Tuning a nanobody against a Thauera response regulator receiver

The target, a response regulator receiver from Thauera and possibly one domain of a larger protein, has this sequence: MRILIVDDDPFAGQVAAAILEELGHDTMLCENAPDAAAQLGEGGNVDLIVCDMNMPLISGIELFRELRAQDCRIPFVLLSGDDAAGLLAAEPGLDACVLKDGDLDNNLARAVERIARVRAA

The starting binder, a nanobody, has this sequence: QVQLVESGGGLVQAGGSLKVSCAASGRIFRTYNFAWFRQAPGKEREFVSGILYDGDTYYADSVKGRFTISRDNTKNTVSLQMDSLKPEDTAVYYCAAKSVLAGATLNLDSMQYWGQGTQVTVSS

Structure prediction before any mutation:
């Protein structure tokens, strides 16, 4: 898949990119929500969005809501430092909410591979 | 939904200056591109100026060097400073908005949201 990664911390974005590229996906990085929206508006055939919750000015969940308001249906995985279950309960339209902890590589890989299988079916 | 409210229109002498402003409601202002259009009596609505989410600006040839568009991402406002005004600038000025997700083209047919307009009248 072509995966857009959105994280205001370039190091955290590169870590997520490395995890997903090891699984055979192509990644693109954006450091904020407006730049991510602009990338999506260019029609670059993005298959999945992986977005950090905590970003300055526009949060990951606010970006998700704007995307859905504009009829963008690209699958969306939210990364959170805490309360991933609570965030998913508050926004059940998310395709996943993945906890950013010491097991991020396994948690993110499981979520993304599940989404990849659903799209292939 | 984006709601747009223009203000600052009025009567001004030729050669004078006027600033029109557009207040946008919504906490995602930063993911929108904006433009000013104008419509003179008996004419079609025409592009005046545009500003993208990243600050890039565009101007119609008839207003280059006289008009300056700006945006304030903390106040959620877009402004058009109009200097060296001419009677030909007399029109209703409309603020328009388009999601960045819908692309960067700021023509009449591509804009998603419109204000009700503000009258600018330039007397000789």
């Amino acid at each position: 898949m072509r995966i857009l990664i959105v994280d205001d911390d370039p190091f955290a974005g590169q870590v997520a990119a490395a995890i997903l590229e090891e699984l055979g996906h192509d990644t693109m990085l954006c450091e904020n929500a407006p730049d991510a929206a602009a990338q999506l508006g260019e029609g670059g055939n993005v298959d999945l969005i992986v977005c950090d919750m905590n970003m300055p000015l526009i949060s990951g969940i606010e970006l998700f809501r704007e995307l859905r308001a504009q009829d963008c249906r690209i699958p969306f995985v939210l990364l959170s430092g805490d309360d991933a279950a609570g965030l998913l309960a508050a926004e059940p339209g998310l395709d996943a909410c993945v906890l950013k902890d010491g097991d991020l590589d396994n948690n993110l890989a499981r979520a993304v591979e599940r989404i990849a299988r659903v799209r292939a079916a | 939904q984006v709601q747009l409210v223009e203000s600052g229109g009025g009567l001004v002498q030729a050669g004078g200056s006027l600033k029109v402003s557009c207040a946008a409601s919504g906490r995602i202002f930063r993911t929108y591109n904006f433009a000013w259009f104008r419509q003179a009596p008996g004419k079609e609505r025409e592009f005046v100026s545009g500003i993208l989410y990243d600050g890039d600006t565009y101007y119609a040839d008839s207003v280059k060097g006289r008009f300056t568009i700006s945006r304030d991402n903390t106040k959620n406002t877009v402004s058009l400073q109009m200097d060296s005004l001419k009677p030909e600038d007399t029109a209703v000025y409309y603020c328009a908005a388009k999601s960045v997700l819908a692309g960067a083209t700021l023509n009449l047919d591509s804009m998603q949201y419109w204000g009700q307009g503000t009258q600018v009248t330039v007397s000789s």

The site combines the target's helical residues P34, D35, A37, A38, L40, G41, E62, E66, L67 and Q70 with its loop residues L57 and I58. Numbering is sequential along each chain and follows no antibody scheme. Every structure and outcome here is a computed prediction, and none is a laboratory measurement. Each design is made from and compared with the best so far, called the reference, which is initially the starting binder.

What happens with Y53->T + L101->Y, in the binder's CDR2 and CDR3? Predicted affinity decreases sharply, and the reference stays. Y53 rests on the target's P34, D35 and A38 and hydrogen-bonds to D35, while L101 sits among the target's A37, L40, L67 and Q70. The mutant cannot be placed reliably. Threonine may be too short or tyrosine too bulky, but the two effects cannot be separated.

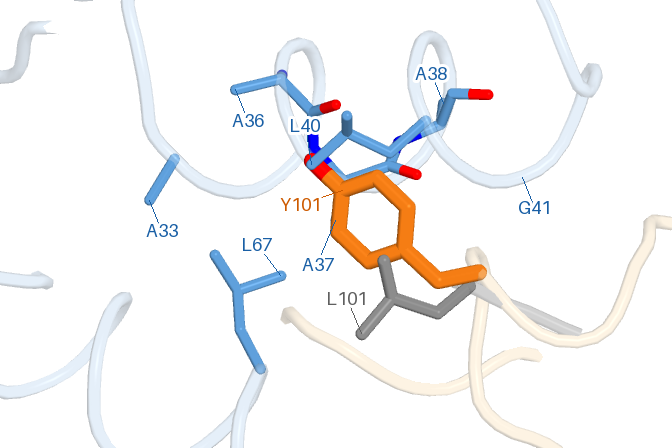
L101->Y is overlaid on the earlier design's pose near the target's A37, L40 and L67, with the old side chain gray, the new one orange and target residues blue. Throughout, dashed lines are the polar contacts of just the one model drawn; the text follows the consensus of the predictions, so the two can differ.

How does R27->S in CDR1 fare? Predicted affinity increases, and this design becomes the reference. R27 forms a salt bridge with the target's E62, whereas serine only grazes the target's E66. The contacts do not explain the gain, although an exposed salt bridge can be worth little once water is displaced and a long side chain is immobilized.

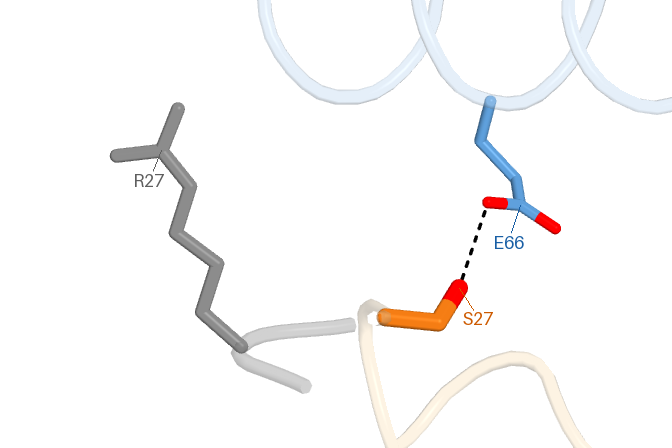
R27->S appears near the target's E66, with the old binder overlaid on the new pose.

What does Y32->D do in CDR1? It brings a large decrease in predicted affinity and is dropped. Y32 lies against the target's E66 and hydrogen-bonds to both E66 and Q70. With aspartate, no dependable pose emerges. The likely reason is that a short, negative side chain loses the ring's reach and brings like charge toward the target's glutamate.

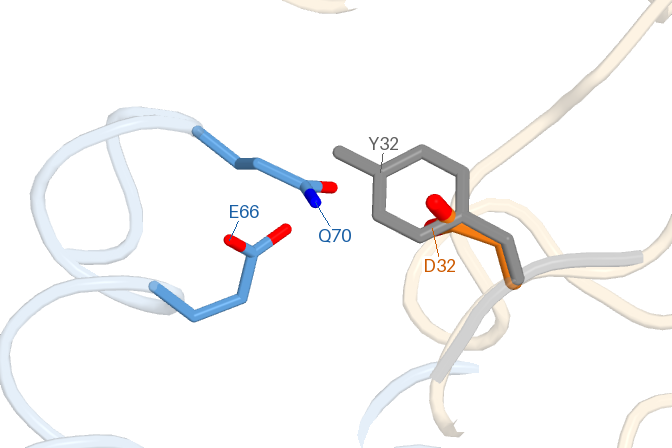
Y32->D is shown with the target's E66 and Q70.

And Y32->D + L101->M together? Predicted affinity again decreases steeply, so neither mutation is kept. D32 holds no lasting contact with the target. M101 retains leucine's contacts with the target's A37, L40, L67 and Q70, trading E66 for C72. Since Y32->D alone is already very damaging, this says little about methionine except that it does not make up the loss.

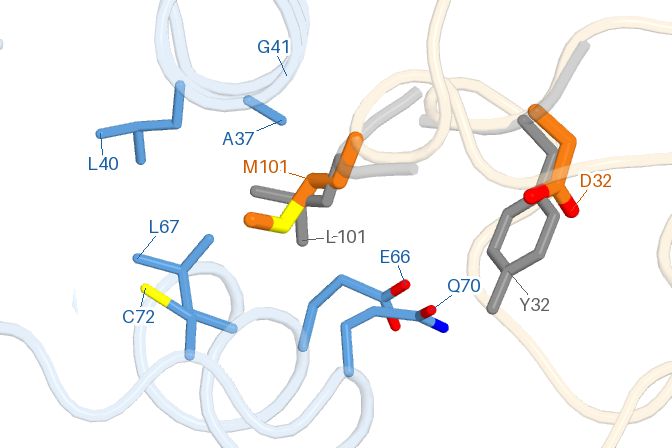
Y32->D + L101->M is shown with the target's A37, L40, E66, L67, Q70 and C72.

What follows from I28->D in CDR1? Predicted affinity decreases greatly, leaving the reference unchanged. I28 nestles against the target's I58 and E62, and the aspartate design has no trustworthy pose. Plausibly, it both removes a hydrophobic contact and puts negative charge beside an acidic surface.

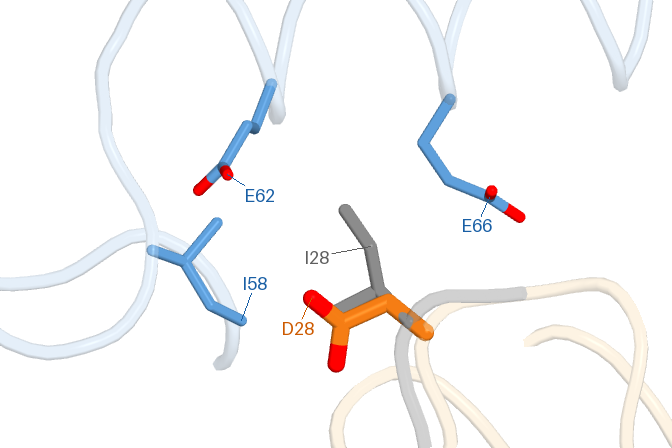
I28->D is shown with the target's I58, E62 and E66.

How about A102->Y in CDR3? Predicted affinity increases, and the mutation joins R27->S in the reference. Alanine has no persistent contact with the target, but tyrosine lies against the target's Q70 and hydrogen-bonds to its backbone. The longer side chain appears to put an idle position to work, offering both a flat surface and a polar tip.

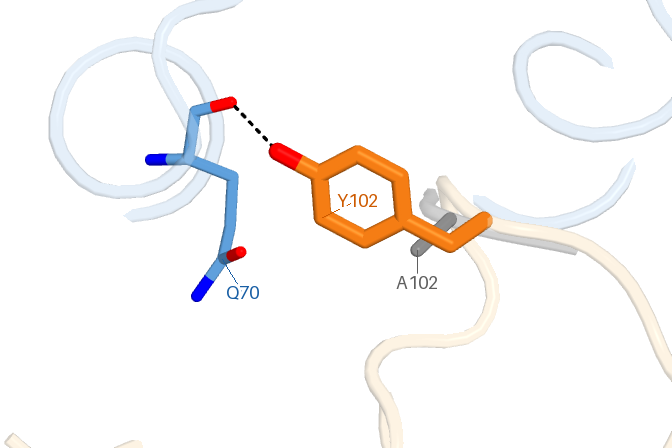
A102->Y is shown with the target's Q70.

What comes of T31->N + Y32->L in CDR1? There is a large decrease in predicted affinity, and the pair is discarded. T31 touches the target's P34, and Y32 hydrogen-bonds to the target's E66 and Q70. The mutant's placement is uncertain. Leucine's side chain cannot make those bonds, which fits the result for Y32->D, but asparagine may share the blame.

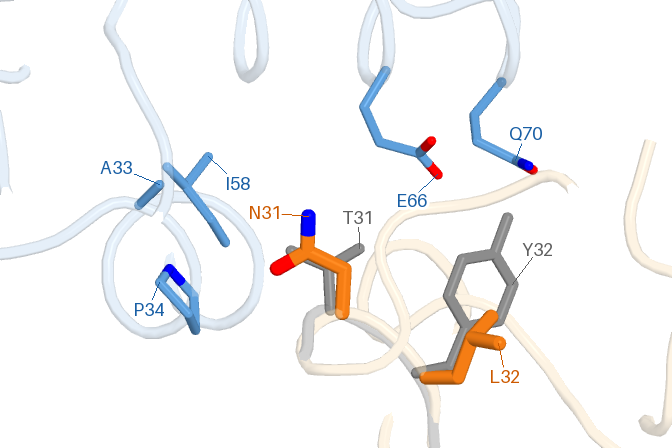
T31->N + Y32->L is overlaid on the earlier design's pose near the target's P34, E66 and Q70.

Where does R30->I in CDR1 lead? Predicted affinity decreases, so arginine stays. R30 rests on the target's L57 and I58, and isoleucine keeps both contacts while adding the target's P34. A hydrophobic residue would seem to suit this patch, and the contacts do not account for the decrease.

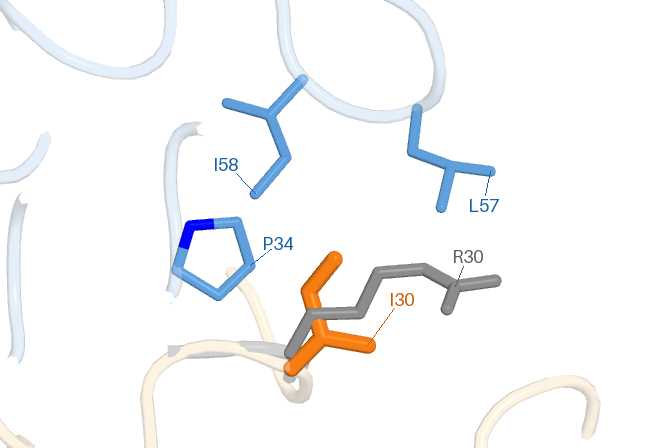
R30->I is shown with the target's P34, L57 and I58.

What is the effect of S99->H in CDR3? The design is set aside because predicted affinity decreases. Serine touches the target's Q70. Histidine keeps that contact and also presses against and hydrogen-bonds to the target's E66. However, the binder's Y32 loses its packing and hydrogen bond with E66, and its I28 loses contact with the target's E62. The larger side chain seems to gain its bond at its neighbors' expense.

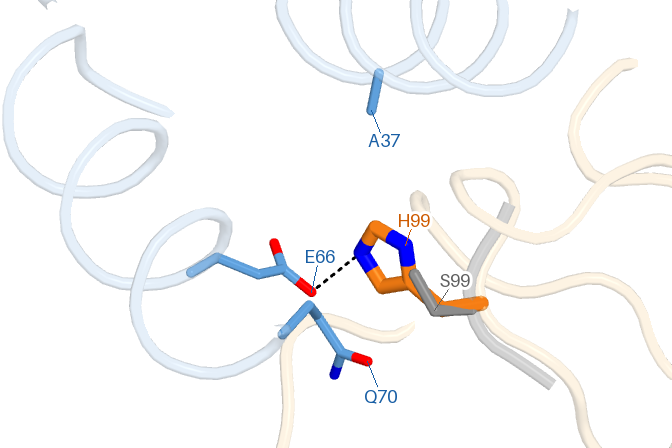
S99->H is shown with the target's A37, E66 and Q70.

How does the binder respond to I28->F? Predicted affinity decreases sharply, and isoleucine remains. In place of I28's fit against the target's I58 and E62, there is no reliable pose. Phenylalanine is hydrophobic too, so together with I28->D this suggests that the position needs a particular size and shape as well as nonpolar character.

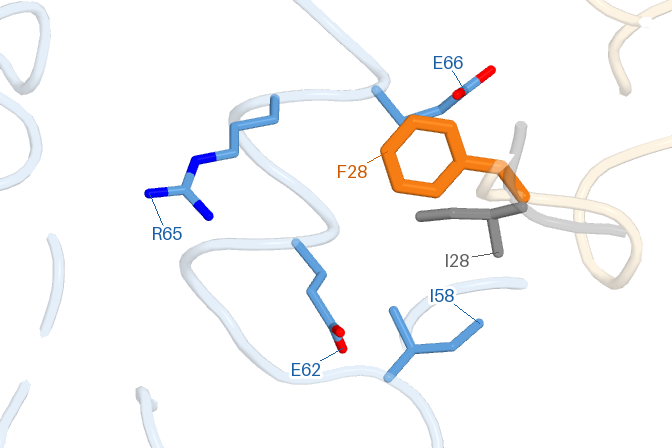
I28->F is overlaid on the earlier design's pose near the target's I58, E62, R65 and E66.

What about L101->F + Y113->V in CDR3? Predicted affinity decreases, and the reference holds. Compared with leucine, F101 keeps the target's L40 and Q70 but exchanges A37 and L67 for G41 and C72. Y113 only brushes the target's Q70, and valine makes no stable contact. The ring at 101 may sit less well in the hydrophobic hollow, though neither mutation is tested alone.

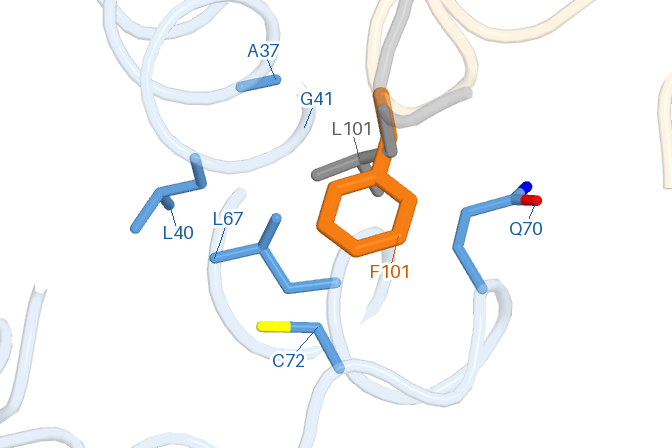
L101->F is shown with the target's A37, L40, G41, L67, Q70 and C72.

What does Y113->Q do by itself? Predicted affinity is essentially unchanged, and the mutation is not adopted. The faint contact with the target's Q70 disappears, as does the packing of the binder's Y32 against the target's E66. Y113 therefore seems peripheral, which hints that L101->F is the costlier half of the preceding pair, although valine and glutamine need not behave alike.

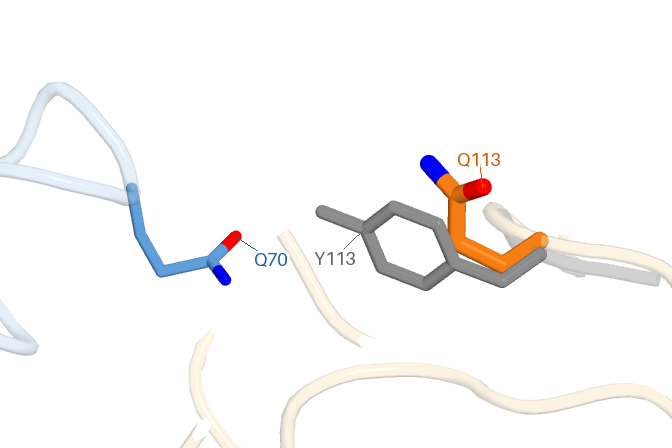
Y113->Q is shown with the target's Q70.

What is the result of Y53->F in CDR2? A decrease in predicted affinity keeps tyrosine in place. Phenylalanine still rests on the target's P34 and A38 but loses both the packing and the hydrogen bond with D35. Only a hydroxyl group distinguishes the two side chains, so its bond to the target's aspartate is probably what matters.

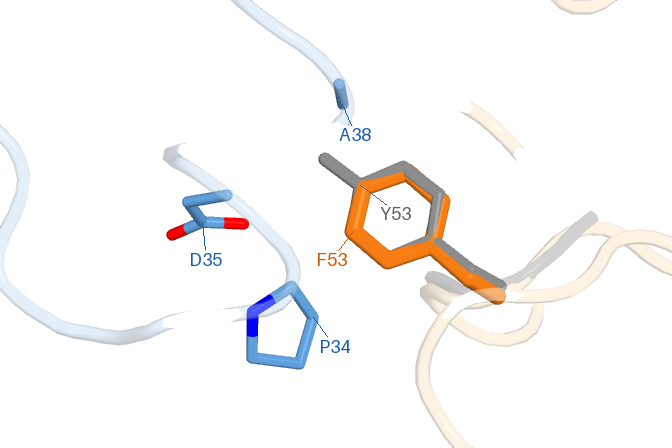
Y53->F is shown with the target's P34, D35 and A38.

How does S99->T compare? Predicted affinity decreases by a wide margin, and serine is retained. Threonine keeps the contact with the target's Q70 and adds a hydrogen bond to the target's E66, but the binder's Y102 no longer packs against Q70. As with histidine, a larger residue gains a bond while another contact is lost. Crowding is a reasonable inference, though the contacts do not explain why one methyl group costs so much.

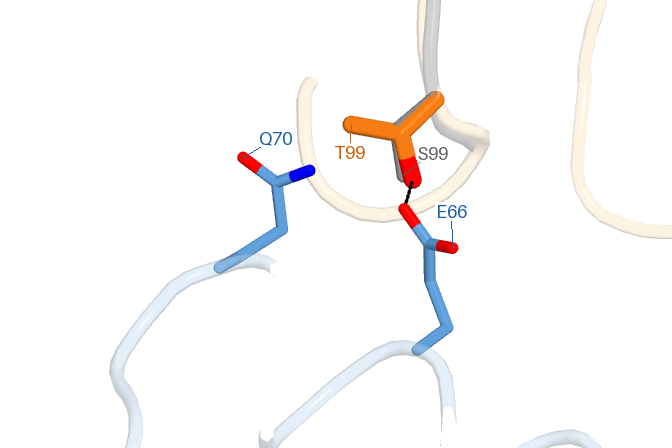
S99->T appears near the target's E66 and Q70, with the old binder overlaid on the new pose.

What happens with R30->L + Y58->K, in CDR1 and CDR2? Predicted affinity increases, and both mutations enter the reference. L30 lies on the target's L57 and I58, as arginine does, while the binder's position 58 has no consistent target contact as either tyrosine or lysine. Leucine may match the nonpolar patch well, but R30->I shows that hydrophobicity alone is insufficient. Lysine might instead help through distant attraction to the acidic target. Neither mutation can claim the gain alone.

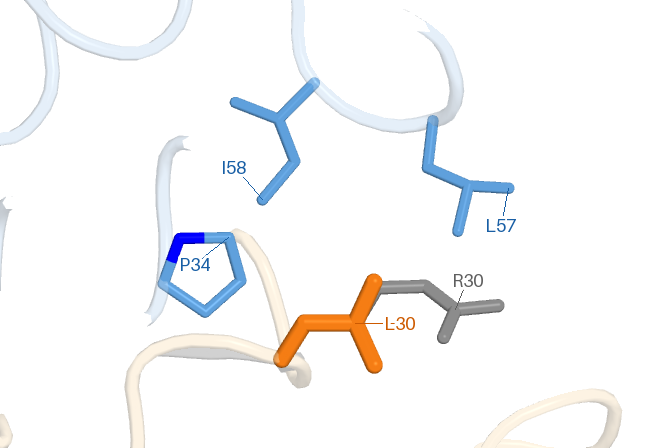
R30->L is shown with the target's P34, L57 and I58.

What does T31->L do in CDR1? Predicted affinity stays about level, so the reference keeps threonine. T31 touches the target's P34 and A37, while leucine keeps P34, gives up A37 and reaches A33, I58 and E66. The position evidently has room for a larger side chain, but the wider contact brings no clear benefit.

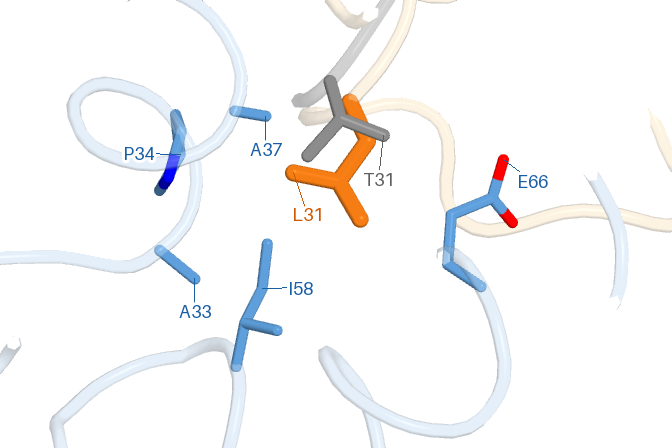
T31->L is shown with the target's A33, P34, A37, I58 and E66.

The best design overall carries R27->S + R30->L + Y58->K + A102->Y. Its predicted affinity increases greatly over that of the starting binder, and its interface is modelled with confidence.

Its sequence is: QVQLVESGGGLVQAGGSLKVSCAASGSIFLTYNFAWFRQAPGKEREFVSGILYDGDTKYADSVKGRFTISRDNTKNTVSLQMDSLKPEDTAVYYCAAKSVLYGATLNLDSMQYWGQGTQVTVSS

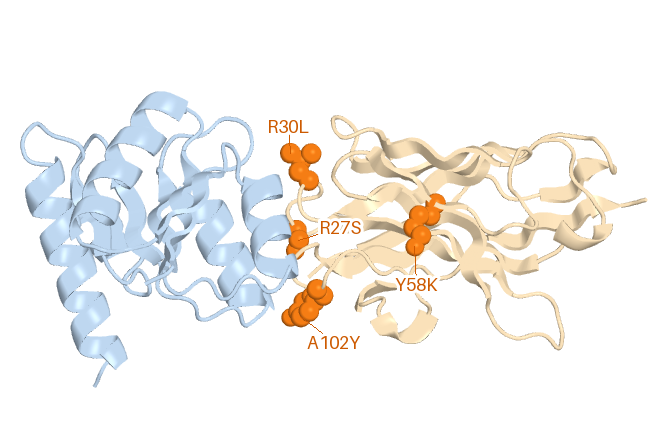
The whole final complex is shown with the target pale blue, the binder pale orange and the side chains that differ from the start as orange spheres.

Against this target, the predictions favor tyrosines that combine packing with hydrogen bonding: the binder's Y32 at the target's E66 and Q70, Y53 at the target's D35, and Y102 at the backbone of the target's Q70. They also favor medium-sized aliphatic side chains on the nonpolar patches, with the binder's I28 against the target's I58 and its L101 among the target's A37, L40 and L67. The evidence for L101 comes only from paired mutations, as does the support for L30 on the target's L57 and I58, which arrives together with K58. The binder's V100, on the target's A37 and A38, and its Q112, hydrogen-bonded to the target's Q70, also contribute contacts but are untested.

Serine is preferred at the binder's positions 27 and 99, while positions 31 and 113 each tolerate a substitution. The predictions argue against aspartate at 28 or 32 near the target's glutamates, phenylalanine at 28, isoleucine at 30, removing the hydroxyl at 53 and enlarging 99. They favor new contacts that leave the existing ones intact, since an extra hydrogen bond that displaces a neighbor can be a net loss.